# Tuning an antibody Fv against a biphenyl 2,3-dioxygenase

Target, a Chloroflexota biphenyl 2,3-dioxygenase or one domain of it: MSEFVKVATLDQIPAGGAKLVEIDDVRVALFNVEGQIYAIEDVCTHDGGPLVEGEIVNGHEVICPRHGARFDIRTGAALSLPAFEPTNTYAVRIEGQDVLLESPY

Starting Fv: VH: EVHLVESGGALVKPGGSLKLSCAASGFFFVAKAMSWVRQTPDKRLEWVATILAGGSKTYYPDSVKGQFTISRDNAKNTLYLQMSSLKSEDTAMYYCSIRLSREEYYWGQGTSVTVSS VL: DVLMTQTPLSLPVSLGDQASISCKSSQSLDDDDGSNNLEWYLQKPGQSPKLLVYKISNLASGVPDRFSGSGSGTDFTLKISRVEAEDLGTYYCFQRLKKSRAFGGGTKLEIK

In silico complex, binder last:
């Protein structure tokens, strides 16, 4: 059973934008990819770098700012070395203007 | 299988310093928040520090803020607790802990710290 | 910091009795999103604490239905409808409110 909690509003995450949220000791990066909100854990699986601060390339990929590993924002998949493990993803629901995030716990 | 192994506990005199270690395995260490919890001789449980994934943020209760420092070495899968200015009330069994999910909460076996003249 | 006051500190019972343990917080544990992460743990001698109840009233996997949690705001209760020998040990409430964590002082459930 998944519990969803409000973490943001849509206007806080414009198209192509990102927002960091924190819930239950987990840092989650929210990304707006062509009008859809995706959530991945804000952790590069190589060294823990903050993905929310990374450059977005190809519309849906984020580059870890520390050593340049790329991750697919939509799936969490590691797309290039030095990372090869995916980062966690979380389900997102939109209710009106509210962005709801699957609770990590 | 999750394993947490604490070490570095000792008998120290008041005012002394000590660094505890916690070797972790069986989960993706860099991606997880970790905590230190202590149990005093009268069986009270006290949370003493949390460090978020990657080392991005640390949190402490007021009782140990400025006295304890939690840190992590993600390359070695090791969590640390640096303790300074130790007092008799810091005498306890110190555990590292990890919460992987709602019901998956793991503690190590603990390492004993005694602060005594 | 949020203080957690747990009563009683010692609870002697006979097997088959109902037991009730109270936990009160110094401020509301309701988070801004309406959630409340009040938990109950049982620690048996020589073991680490084990989760019994999460989010006030939800039983963890494998916990018998003779346990129940209730409460809101600042006042919380754990009840055991018919105490069995395996229930003996020390019970702790635990709160997670944003960046704060605290245990109650513990309640030792023991035979009279």

The site includes an acidic stretch (E22, D24, D25) with R27 nearby, a patch around V43 and T45, and V5 and Y105 at the chain's ends. Binder residues are marked VH or VL, unmarked residues belong to the target, and numbering runs sequentially along each chain.

All structures and outcomes here are computed, not measured. Each trial is compared with the template, the best design so far.

## 1. VL R96N

VL R96, in CDR-L3, forms a salt bridge with D24. Can a neutral amide take its place?

Prediction: Affinity falls, and the template stands. No reliable pose emerges, so the new contacts are unknown, but losing the charge opposite D24 is a plausible cause.

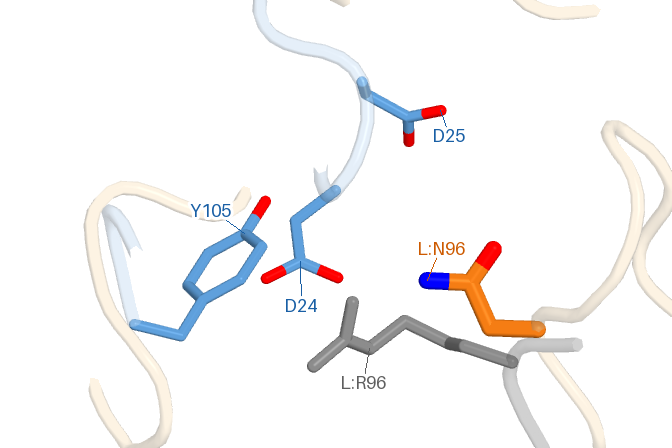
VL R96N near D24, D25 and Y105, with the old side chain gray, the new one orange and target residues blue. Here and below, any dashes link polar atoms that lie close in one sampled model; a bond that most other predictions lack is treated as absent in the text.

## 2. VH L52R + VH R102S

VH L52, in CDR-H2, rests against D25 and R27. VH R102, in CDR-H3, lies against Y105 and hydrogen-bonds to its backbone. What happens when both change?

Prediction: Affinity falls sharply, and the pair is dropped. The pose is too uncertain to read. Arginine might repel R27, and serine might not reach Y105, but neither can be blamed separately.

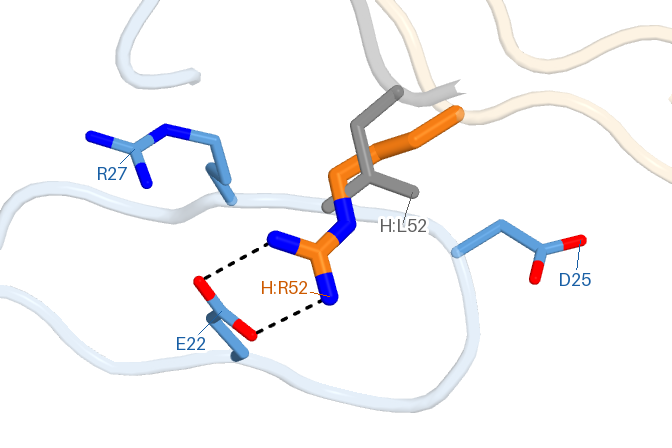
VH L52R beside E22, D25 and R27.

## 3. VH R102K

What if VH R102, with its packing and hydrogen bond to Y105, becomes lysine alone?

Prediction: Affinity rises, and this design becomes the template. Lysine keeps the packing without the hydrogen bond, while VH Y59 settles against E22. The bond appears dispensable, though these contacts do not clearly explain the gain.

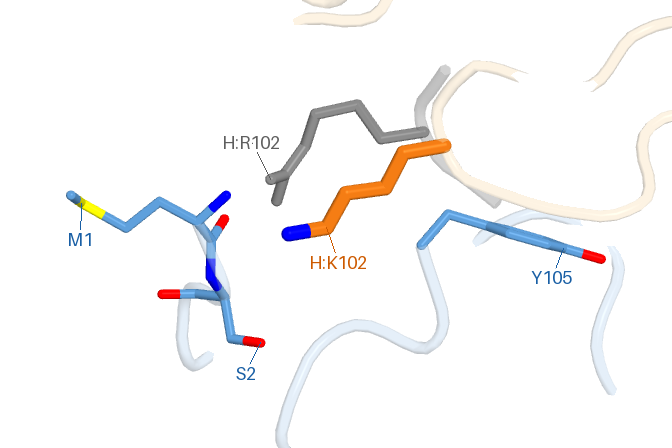
VH R102K with M1, S2 and Y105.

## 4. VH Y59K

VH Y59, in CDR-H2, hydrogen-bonds to E22 and packs against it. How does lysine compare?

Prediction: Affinity rises, so the lysine is kept. It forms salt bridges with E22 and D25, and VH K57 also pairs with E22. A flexible cation probably suits these clustered carboxylates better than a neutral ring does.

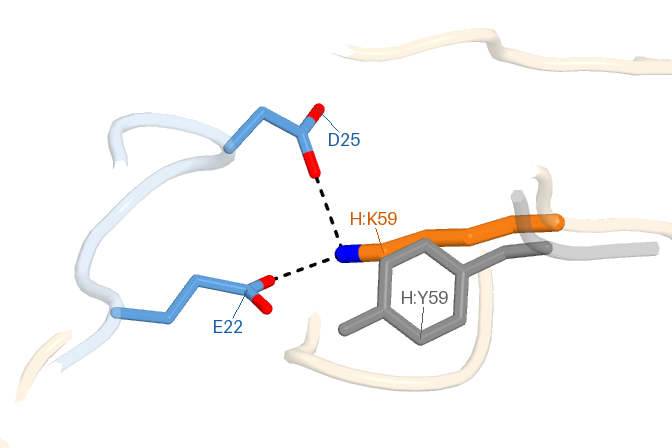
VH Y59K with E22 and D25.

## 5. VL S35Q

VL S35, in CDR-L1, only grazes D24. Does a longer polar side chain matter?

Prediction: Affinity holds about level, and serine stays. Glutamine brushes V5, I23 and D24, apparently too lightly to help.

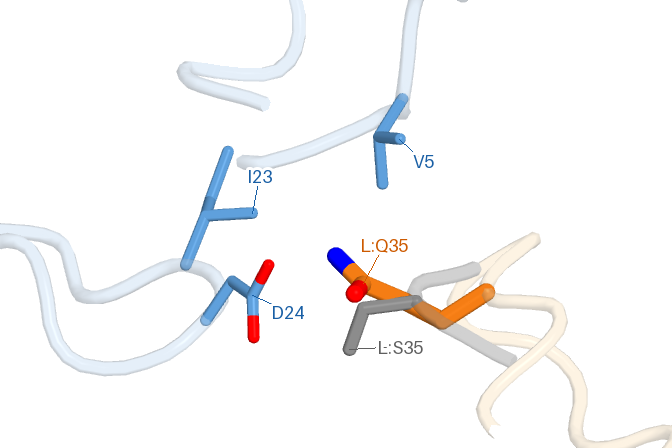
VL S35Q near V5, I23 and D24.

## 6. VH A31M

VH A31, in CDR-H1, just reaches E41. What does methionine do here?

Prediction: Affinity rises, and methionine joins the template. It packs against E41, V43, T45 and T87, probably filling space that alanine leaves empty. VH V30 also meets T45, and framework VH N74 hydrogen-bonds to the D47 backbone. VH S56 loses its packing on R27, and VH K57 its bridge to E22.

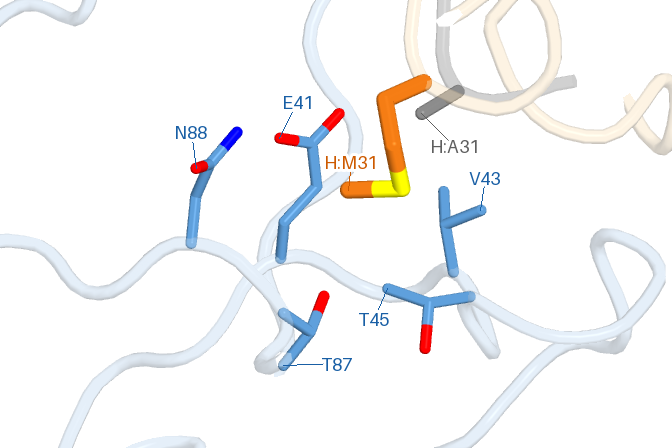
VH A31M among E41, V43, T45, T87 and N88.

## 7. VH G54D + VH L100R

VH G54, in CDR-H2, skims V43, D47 and G48, while VH L100, in CDR-H3, skims Y105. How do charges fare at these positions?

Prediction: Affinity falls, and neither is adopted. The aspartate forms a salt bridge with R27, while the arginine still only grazes Y105. VH K57 regains E22, but VH R99 loses a salt bridge with D24. That loss may outweigh the gains, though the substitutions cannot be judged separately.

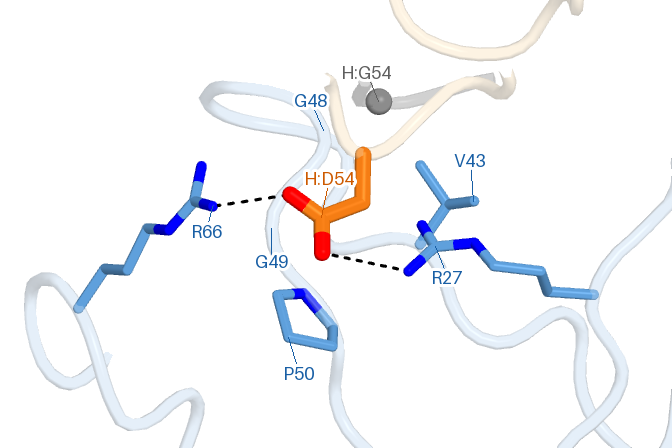
VH G54D with R27, V43 and G48 among its neighbors.

## 8. VH L52N

VH L52 now packs against E22, D25 and R27. Would a polar residue of similar size suit these charged neighbors?

Prediction: Affinity falls steeply, so leucine remains. Asparagine packs only against R27, and VL K98 loses its contact with E22. Charged residues have nonpolar stems, which leucine probably covers better.

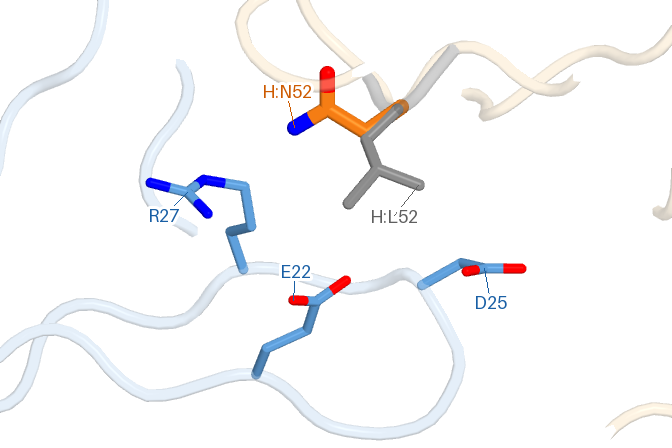
VH L52N facing E22, D25 and R27.

## 9. VL D32N

VL D32, in CDR-L1, has no lasting contact with the target. Does removing its charge matter near an acidic site?

Prediction: Affinity is essentially unchanged, as is the template. Asparagine makes no lasting contact either, so the position is probably too distant to count.

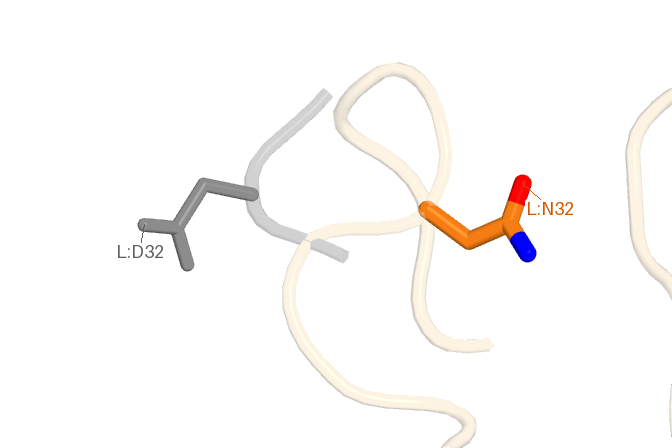
VL D32N, with the old binder overlaid on the new pose and no target residue close enough to draw.

## 10. VH K102R

VH K102 lies against Y105. What does restoring arginine do in the present template?

Prediction: Affinity stays about the same, and lysine is retained. Arginine packs on Y105 and recovers the backbone hydrogen bond, to no clear benefit. The advantage of lysine in trial 3 may therefore depend on the surrounding design.

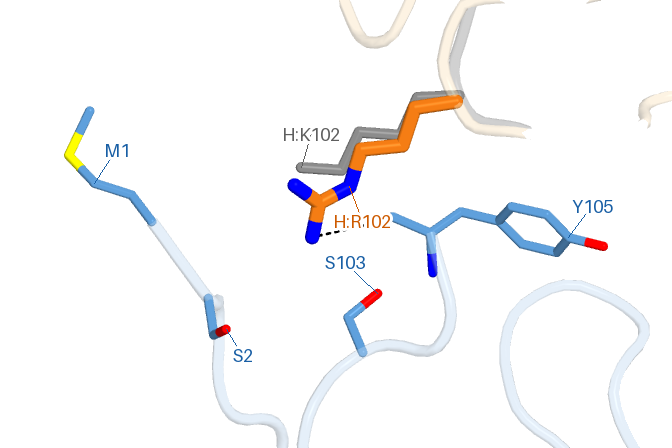
VH K102R with M1, S2, S103 and Y105.

## 11. VH A53L

VH A53, in CDR-H2, lightly touches E41 and V43. What comes of a larger hydrophobic side chain?

Prediction: There is a large fall in affinity, and alanine stays. Leucine packs on V43, but VH V30 and VH M31 lose T45, and VL K98 loses E22. The added bulk seems to push neighboring loops out of place.

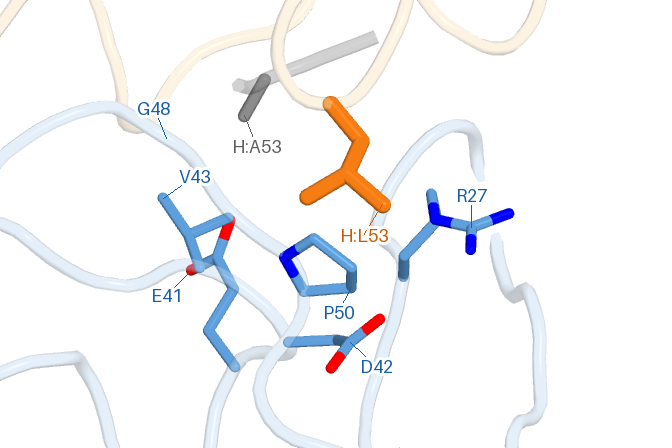
VH A53L with R27, E41 and V43 among its neighbors.

## 12. VL D33I

VL D33, in CDR-L1, grazes V5 and I23. How does isoleucine fare beside these nonpolar residues?

Prediction: Affinity barely moves, and the template is unchanged. Isoleucine only brushes V5, K6 and I23, probably burying too little surface to matter.

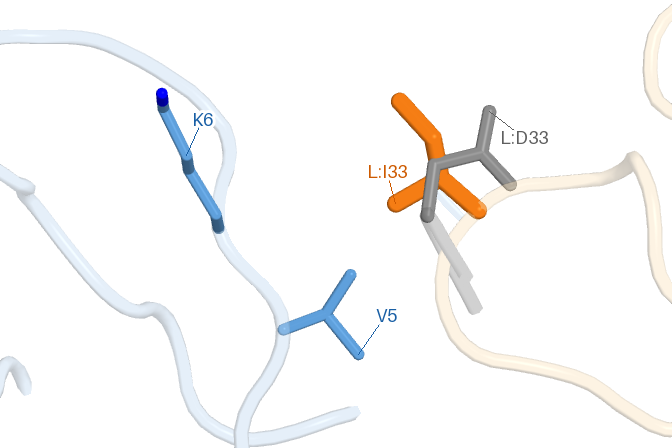
VL D33I near V5 and K6.

## 13. VH S101G

VH S101, in CDR-H3, makes slight contact with Y105. Does its side chain matter?

Prediction: Affinity is much the same, so glycine is not adopted. The faint contact persists, and VL D33 gains a hydrogen bond to the D24 backbone. The serine side chain seems to contribute little.

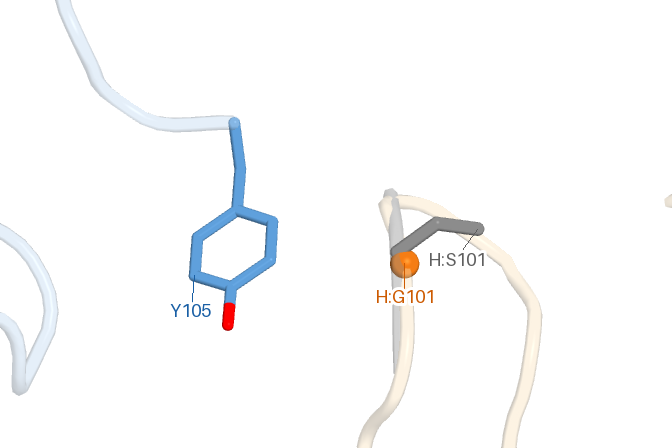
VH S101G beside Y105.

## 14. VH A33T + VL G34P

VH A33, in CDR-H1, just touches D25, and VL G34, in CDR-L1, just touches V5. What do threonine and proline bring?

Prediction: Affinity rises, and both enter the template. Threonine hydrogen-bonds to the D25 backbone, while proline packs against V5 and I23 and may stiffen its loop. Either or both could account for the gain.

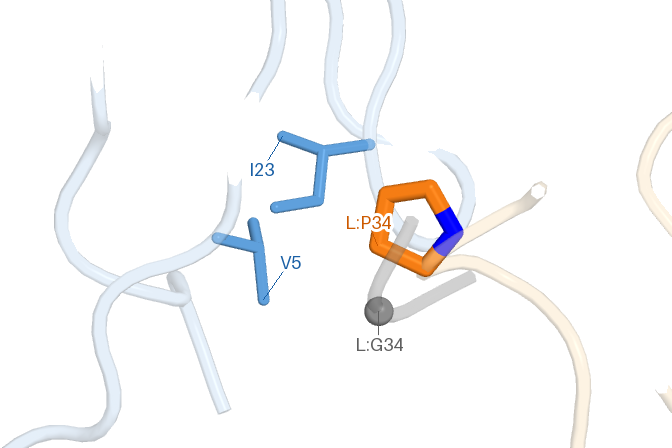
VL G34P with V5 and I23.

## 15. VH G54Y

VH G54 sits lightly against V43, D47 and G48. What happens with an aromatic ring here?

Prediction: Affinity falls a long way, and glycine remains. Tyrosine packs on V43, T45 and G48 and hydrogen-bonds to the T45 backbone. However, VH F28 loses T45 and E85, and VH M31 loses T87. VH K57 pairs with E22 but comes close to the like-charged R27. The ring probably gains its contacts by displacing CDR-H1.

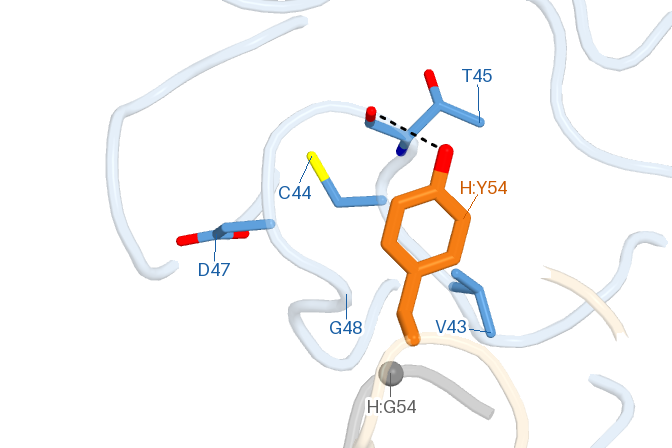
VH G54Y with V43, C44, T45, D47 and G48.

## The resulting design

The best design comes from trial 14 and carries VH A31M + VH A33T + VH Y59K + VH R102K + VL G34P. Its predicted affinity is far above that of the start, and its interface is modelled with confidence.

Final Fv: VH: EVHLVESGGALVKPGGSLKLSCAASGFFFVMKTMSWVRQTPDKRLEWVATILAGGSKTKYPDSVKGQFTISRDNAKNTLYLQMSSLKSEDTAMYYCSIRLSKEEYYWGQGTSVTVSS VL: DVLMTQTPLSLPVSLGDQASISCKSSQSLDDDDPSNNLEWYLQKPGQSPKLLVYKISNLASGVPDRFSGSGSGTDFTLKISRVEAEDLGTYYCFQRLKKSRAFGGGTKLEIK

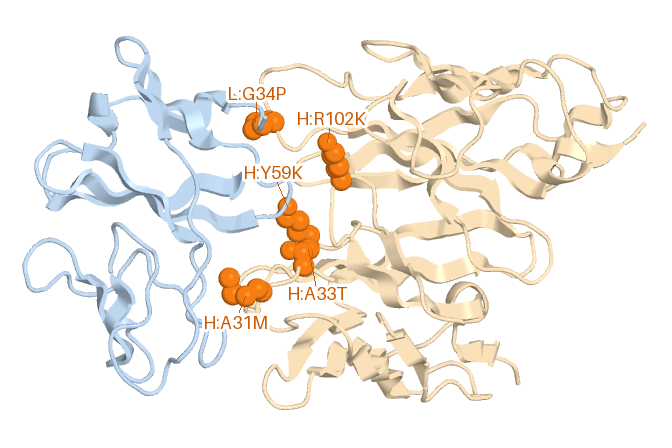
The final complex, with the target pale blue, the binder pale orange and side chains that differ from the start as orange spheres.

## What this target wants

The predictions favor cations facing the acidic stretch: VH K59 for E22 and D25, VH R99 and VL R96 for D24, and VL R101 for D25. Beside them, they favor nonpolar VH L52 across E22, D25 and R27.

Around V43 and T45, they favor flexible, hydrophobic VH M31, with VH F28 resting on T45 and E85. A long cation at VH 102, either lysine or arginine, suits Y105. A small hydrogen-bonding residue at VH 33 and proline at VL 34 are favored as a pair, while little is gained from the changes tried at VL 32, 33 and 35 or VH 101.

The models argue against neutralizing VL R96, making VH 52 polar, or adding bulk at VH 53 and 54, where new contacts come at the expense of established ones.